Researcher: The target is the symmetrical bis(5'-nucleosyl)-tetraphosphatase from Anaerococcus, possibly just one domain of it: MYNLEAWEDKLIADIGKKRFNHCKRVMKMALLLNSDIEEDKVKTAAILHDCAKYNEDKYMMLYGENIDSYQLQFKAVLHSFLGAEVAKKEYNINDNDVLDAIKYHTTGRENMTQLDKIIYLADAIEEKRNYPGVDHIRKLAKNDLDEAILYSLDHNITYIIEKNDLIHPLTIDARNYLIKEKNE

The starting design is a 68-residue minibinder: FVFLDEEKAIRVFLRLLKARYGRKYKNFSLDDPEDYEEVAKKFKKFVEKSEKRRAEELKSSSSSFYSQ

In silico complex, binder last:
Amino acid sequence: MYNLEAWEDKLIADIGKKRFNHCKRVMKMALLLNSDIEEDKVKTAAILHDCAKYNEDKYMMLYGENIDSYQLQFKAVLHSFLGAEVAKKEYNINDNDVLDAIKYHTTGRENMTQLDKIIYLADAIEEKRNYPGVDHIRKLAKNDLDEAILYSLDHNITYIIEKNDLIHPLTIDARNYLIKEKNE
Amino acid sequence: FVFLDEEKAIRVFLRLLKARYGRKYKNFSLDDPEDYEEVAKKFKKFVEKSEKRRAEELKSSSSSFYSQ
Repeated sequence: MYNLEAWEDKLIADIGKKRFNHCKRVMKMALLLNSDIEEDKVKTAAILHDCAKYNEDKYMMLYGENIDSYQLQFKAVLHSFLGAEVAKKEYNINDNDVLDAIKYHTTGRENMTQLDKIIYLADAIEEKRNYPGVDHIRKLAKNDLDEAILYSLDHNITYIIEKNDLIHPLTIDARNYLIKEKNE
Repeated sequence: FVFLDEEKAIRVFLRLLKARYGRKYKNFSLDDPEDYEEVAKKFKKFVEKSEKRRAEELKSSSSSFYSQ
């Protein structure tokens, strides 16, 4: 499944070299976080997670009929939903676990799979991420993936509130699910 | 960018307009020739501006973090 040699030129053409290097750092971090997922799935989801970035207008016109109309209002997260369609159509990815990890990598969702969690968190904490609190998330990630994700969700929700932007319901669902799980 | 099915692209574009600018486009229908013409004209402008936006985004290479 994972075949960077076949994908690299198209991916760089679509997202640029800087974003491609971010995807490689996400892959490196995701492999460090991984304990029990097939590496081929982890590498594929990580390297392709932003494949629709900077081309959302084009890919929306090509593949947007497969995106629920409710999602179209959430501009900031649209690339992840389109990313699953692009990975499927342009990169021939048919593994649903990989496609879902791409689809939900920005918002999260309730009851995230282990692969979902790994990609979500790796995107937030890859080695060149530099924002207030990132080192704390990295520290939490060494001991408890769910605590690190909870902290990252709260950081993102706080940021969205401060920017007076829409909060996607999936992000709230992700947080509520992890809070309930923690209290059990 | 080039579309193999322009009518399909225009349908998706109207859905996008309704999702983001709902009051203005709430009752627009592509079965109405006047509505179709207005949406198609806006679609052409949207396509023309899209590559400029993409080029600027690639230059800035800002964080892809949620809304950052």

Where do they meet?

Modeller: Binder helices 1 and 3 lie against the target's stretch from Tyr54 to Lys75, and the binder's C-terminal loop reaches toward target Val77, Thr106 and Ile160. All structures and effects here are computed predictions, not measurements. Each variant is compared with the working design, the best one up to that point.

Researcher: What happens with R54W in helix 3 and S61G in the loop after it?

Modeller: The pair is predicted to be deleterious. Binder Arg54 hydrogen-bonds to the backbone of target Ala13, Asp14 and Tyr54, and of these tryptophan keeps only the Asp14 bond. Binder Gly61 gains a backbone bond to target Tyr54, apparently too little to compensate.

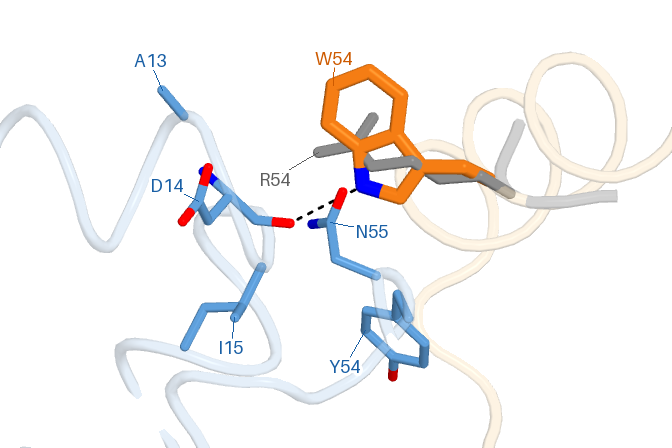
R54W near target Ala13, Asp14 and Tyr54, with the old side chain gray, the new one orange and target residues blue. Throughout, dashed lines are the polar contacts of just the one model drawn; the description keeps to bonds found in a majority of the models.

Researcher: And S50K in helix 3, with Y66W in the terminal loop?

Modeller: That is predicted to be strongly deleterious. Binder Ser50 normally hydrogen-bonds to target Asp57, and binder Tyr66 to target Thr171. The variant cannot be placed reliably on the target, so its contacts are unknown, and neither swap can be singled out.

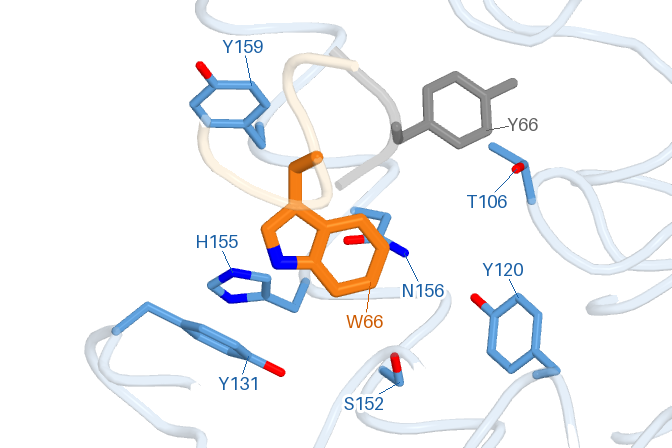
Y66W laid onto the earlier design's pose, near target Thr106, Tyr131 and His155.

Researcher: What about F13Y in helix 1, plus S50Y?

Modeller: The prediction is deleterious. Binder Tyr13 rests against target Met61, while binder Tyr50 hydrogen-bonds to target Asn55 instead of Asp57. Binder Arg54 stops packing against that asparagine, so crowding is possible, though the swaps are not separated.

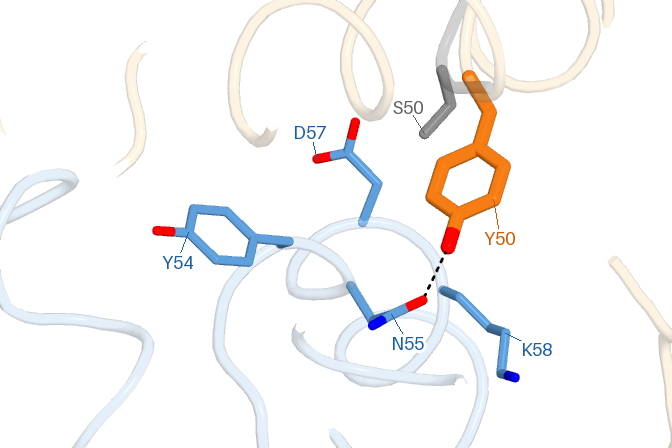
S50Y beside target Asn55, Asp57 and Lys58.

Researcher: R15E in helix 1, with L58H in helix 3?

Modeller: A strongly deleterious effect is predicted, with no trustworthy binding arrangement. In the working design, binder Arg15 hydrogen-bonds to target Ser69 and the backbone of Gly64 and Ile67, while binder Leu58 covers target Ile15 and Tyr54. Glutamate cannot donate those bonds and histidine is more polar than leucine, so either could contribute.

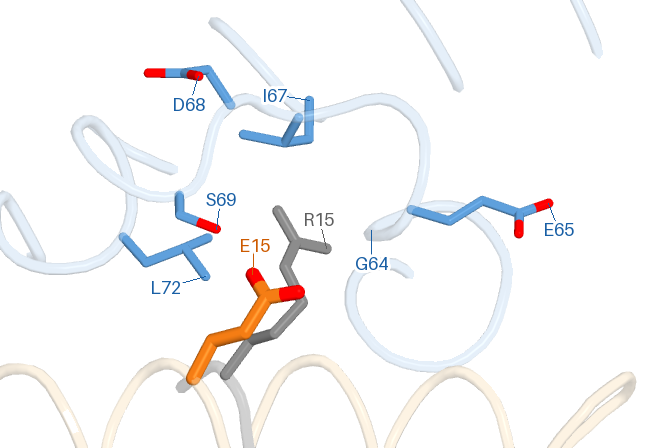
R15E laid onto the earlier design's pose, near target Gly64, Ile67 and Ser69.

Researcher: How does F65L fare in the terminal loop?

Modeller: It is predicted to be neutral and is not kept. Leucine still meets target Ala124, Tyr131 and Asn156, exchanging His155 for Arg129, which suggests the aromatic ring is dispensable.

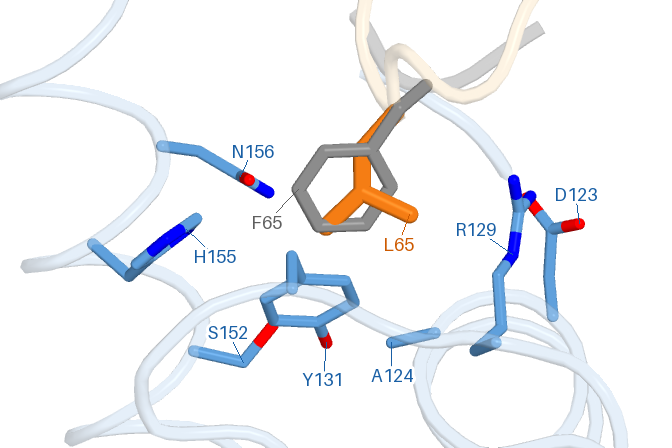
F65L among target Ala124, Arg129, Tyr131 and Asn156.

Researcher: And R15L by itself?

Modeller: That swap is predicted to be deleterious. Leucine loses arginine's hydrogen bonds and only grazes target Leu72. This position seems to need a long hydrogen-bond donor.

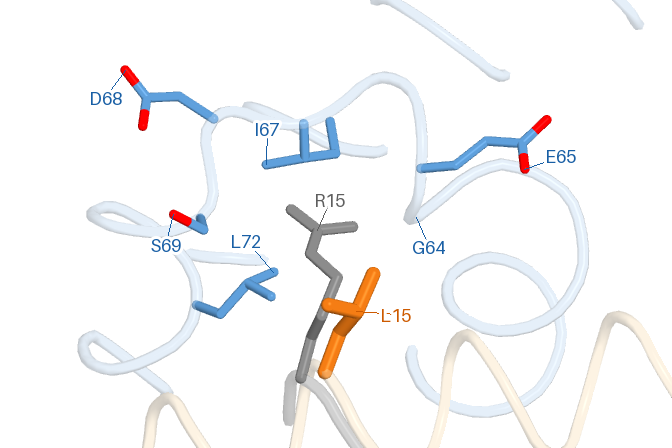
R15L near target Gly64, Ile67, Ser69 and Leu72.

Researcher: What of R15Y with A19T, one helical turn along?

Modeller: Together they are predicted to be deleterious. Binder Tyr15 merely brushes target Ser69, reproducing none of arginine's bonds, and binder Thr19 makes less contact with target Leu72 than alanine does. Some packing appears elsewhere, but binder Lys8 loses its salt bridge to target Glu65.

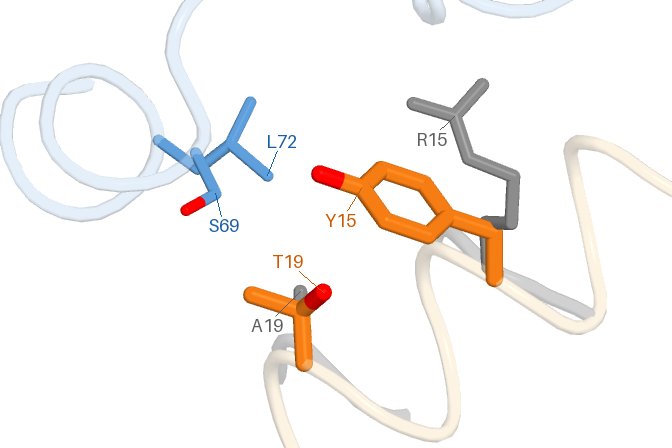
R15Y and A19T near target Ser69 and Leu72, with the old binder laid onto the new pose.

Researcher: What does V12N do in helix 1?

Modeller: It is predicted to be strongly beneficial, and this variant becomes the working design. Valine simply sits against target Met60, Met61 and Gly64. Asparagine retains much of that packing and hydrogen-bonds to the backbone of target Met60, Met61 and Glu65, plus the Glu65 side chain. Its amide both donates and accepts, probably satisfying polar groups that valine can only cover. Nearby, binder Phe3 and Lys8 gain contacts with target Leu62.

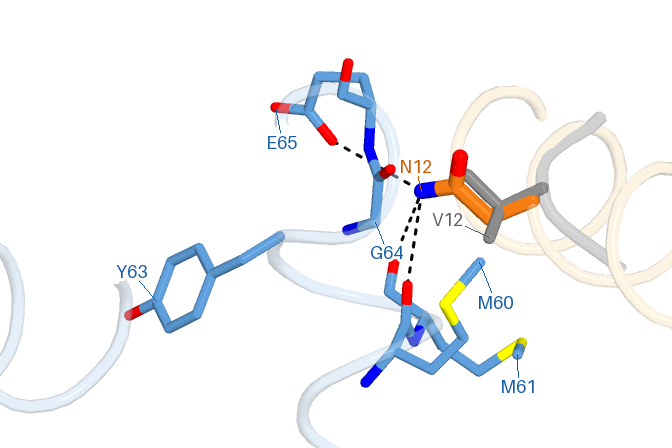
V12N against target Met60, Met61, Gly64 and Glu65.

Researcher: With Asn12 in the binder, what about F65L?

Modeller: The prediction is neutral, so phenylalanine stays. Here its ring contacts target Tyr131, His155 and Tyr159, whereas leucine finds no lasting partner. That packing apparently contributes little.

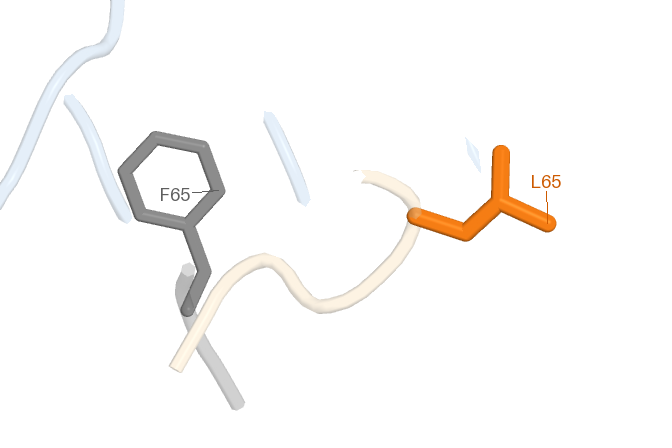
F65L, with the old binder laid onto the new pose and no target residue close enough to draw.

Researcher: And S67D, near the binder's end?

Modeller: It is predicted to be neutral and is left out. Serine only skims the target, and aspartate approaches target Arg19, Lys53 and Arg129 without forming a salt bridge.

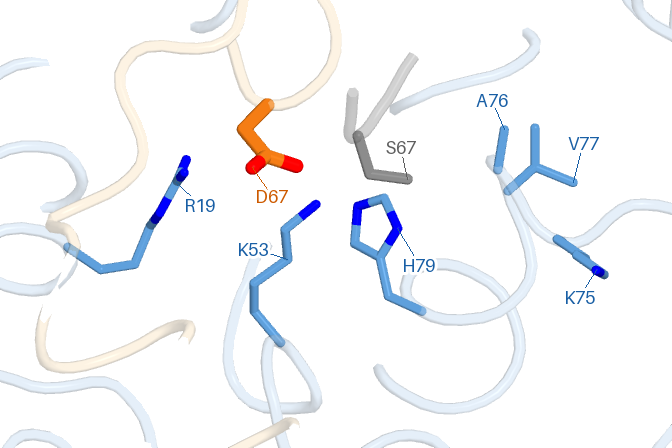
S67D near target Arg19, Lys53 and Ala76.

Researcher: What about S61G and F65L together?

Modeller: This pair is predicted to be beneficial, and both join the working design. Binder Ser61 hardly reaches target Lys18, whereas glycine makes a backbone hydrogen bond to target Tyr54. Binder Leu65 contacts little, but binder Tyr66 gains packing with target Thr107 and His168 and a bond to the His168 backbone. Since F65L alone is neutral, glycine's flexibility plausibly lets the loop settle, perhaps with help from leucine.

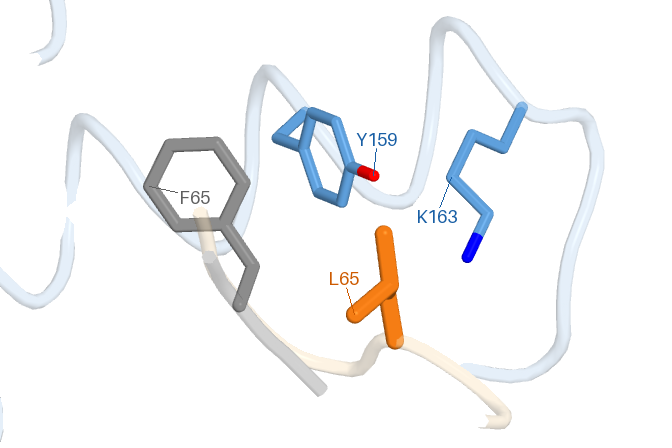
F65L near target Tyr159 and Lys163, with the old binder laid onto the new pose.

Researcher: How does R54W do alone on this design?

Modeller: A deleterious effect is predicted. Tryptophan still lies against target Tyr54 and Asn55 but loses the backbone bonds to Ala13 and Tyr54. With the swap isolated, arginine's ability to bridge several backbone groups looks important.

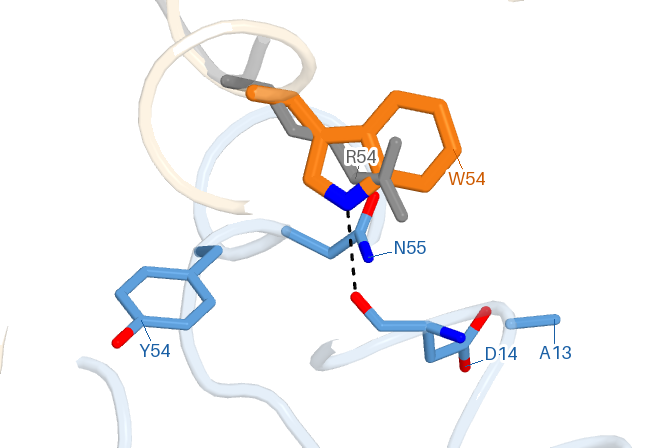
R54W beside target Ala13, Asp14, Tyr54 and Asn55.

Researcher: And Y66F?

Modeller: It is predicted to be deleterious. Without the hydroxyl, the bonds to target Thr171 and the His168 backbone vanish, and the ring leaves target Val77, Thr106 and Ile160 for Asn156 and Tyr159. The hydroxyl probably holds the ring in its pocket.

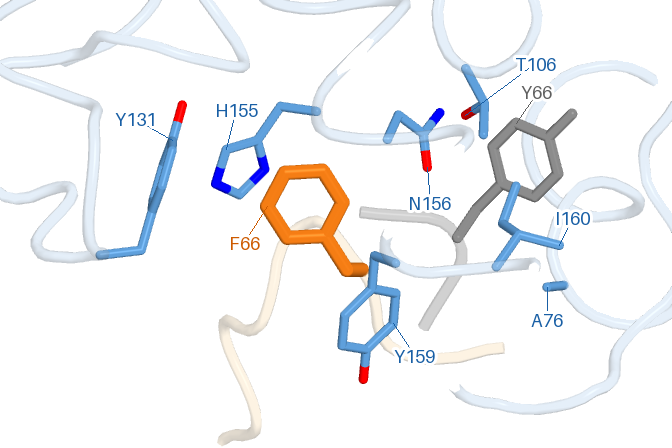
Y66F among target Thr106, Asn156, Tyr159 and Ile160.

Researcher: What about E57N and K59E, late in helix 3?

Modeller: The combination is predicted to be deleterious. Binder Asn57 stays against target Tyr54 and removes a like charge near target Glu56, while binder Glu59, in place of a lysine with no steady partner, just reaches target Lys18. These local contacts don't explain the result, although farther away binder Tyr66 and Gln68 lose some contacts.

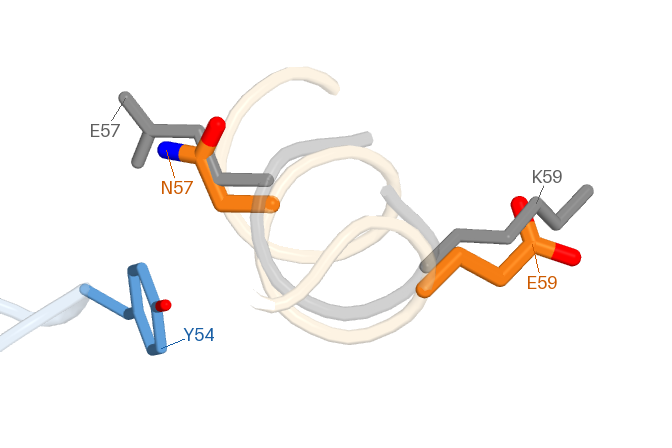
E57N and K59E with target Tyr54.

Researcher: Y36K, earlier in that helix?

Modeller: That is predicted to be neutral and is not adopted. Neither side chain consistently touches the target.

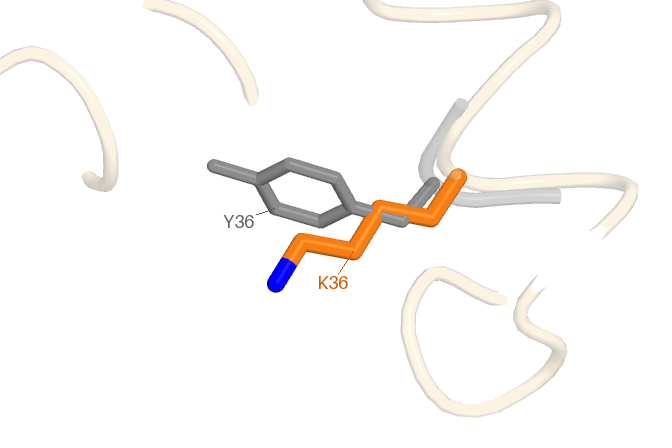
Y36K, with no target residue near enough to draw.

Researcher: What happens with N12E and Y66R?

Modeller: The prediction is strongly deleterious. Binder Glu12 loses the backbone bonds to target Met60 and Met61 and brings negative charge beside target Glu65. Binder Arg66 keeps none of tyrosine's pocket contacts, and the binder shifts on the target. Either swap could be responsible, or both.

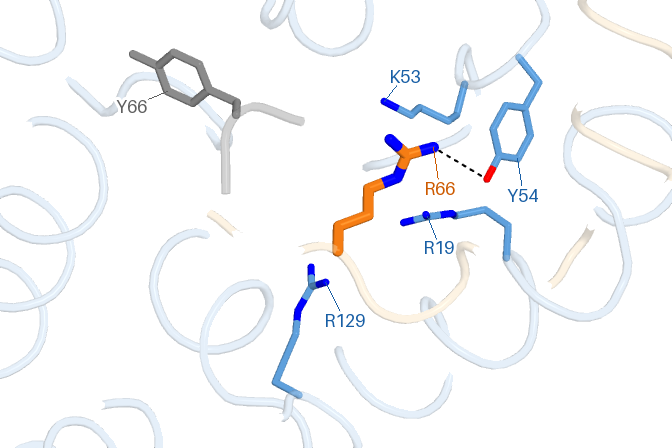
Y66R near target Arg19, Lys53, Tyr54 and Arg129, with the old binder laid onto the new pose.

Researcher: And E38I in helix 3?

Modeller: Its predicted effect is neutral, leaving the working design unchanged. Neither glutamate nor isoleucine has a stable target partner there.

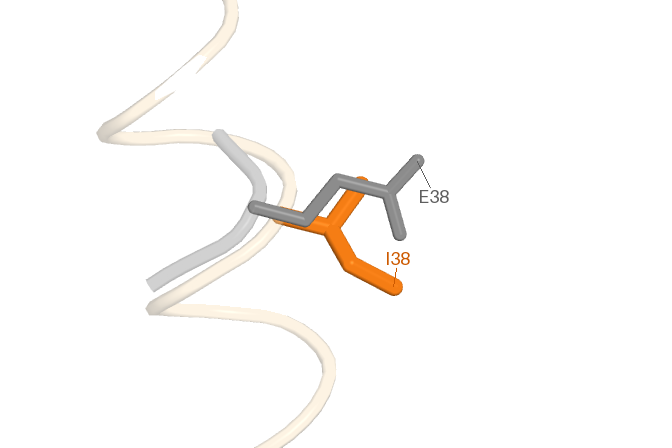
E38I, with no target residue within drawing distance.

Researcher: Which design comes out best overall?

Modeller: The one carrying V12N, S61G and F65L, together predicted to be strongly beneficial relative to the start, with a confidently modelled interface: FVFLDEEKAIRNFLRLLKARYGRKYKNFSLDDPEDYEEVAKKFKKFVEKSEKRRAEELKSGSSSLYSQ

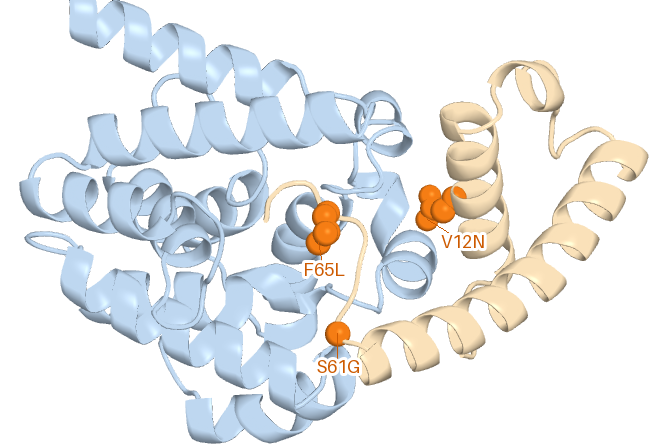
The final complex, with the target pale blue, the binder pale orange and the side chains that differ from the start as orange spheres.

Researcher: So what does this target want from a binder?

Modeller: The predictions favor side chains that hydrogen-bond to the target's backbone: a compact asparagine at binder position 12, long arginine donors at 15 and 54, and tyrosine at 66, with its ring packed and its hydroxyl anchored. They also favor glycine at binder position 61, at least alongside Leu65. Binder phenylalanines surround target Met61, and the small Ser50 and hydrophobic Leu58 of the binder seem worth keeping, though neither is changed alone. Binder positions 36, 38, 65 and 67 tolerate the swaps tried. The changes to avoid are those that trade the hydrogen bonds for hydrophobic bulk, remove the tyrosine hydroxyl or, judging from paired swaps, put an acid near target Glu65.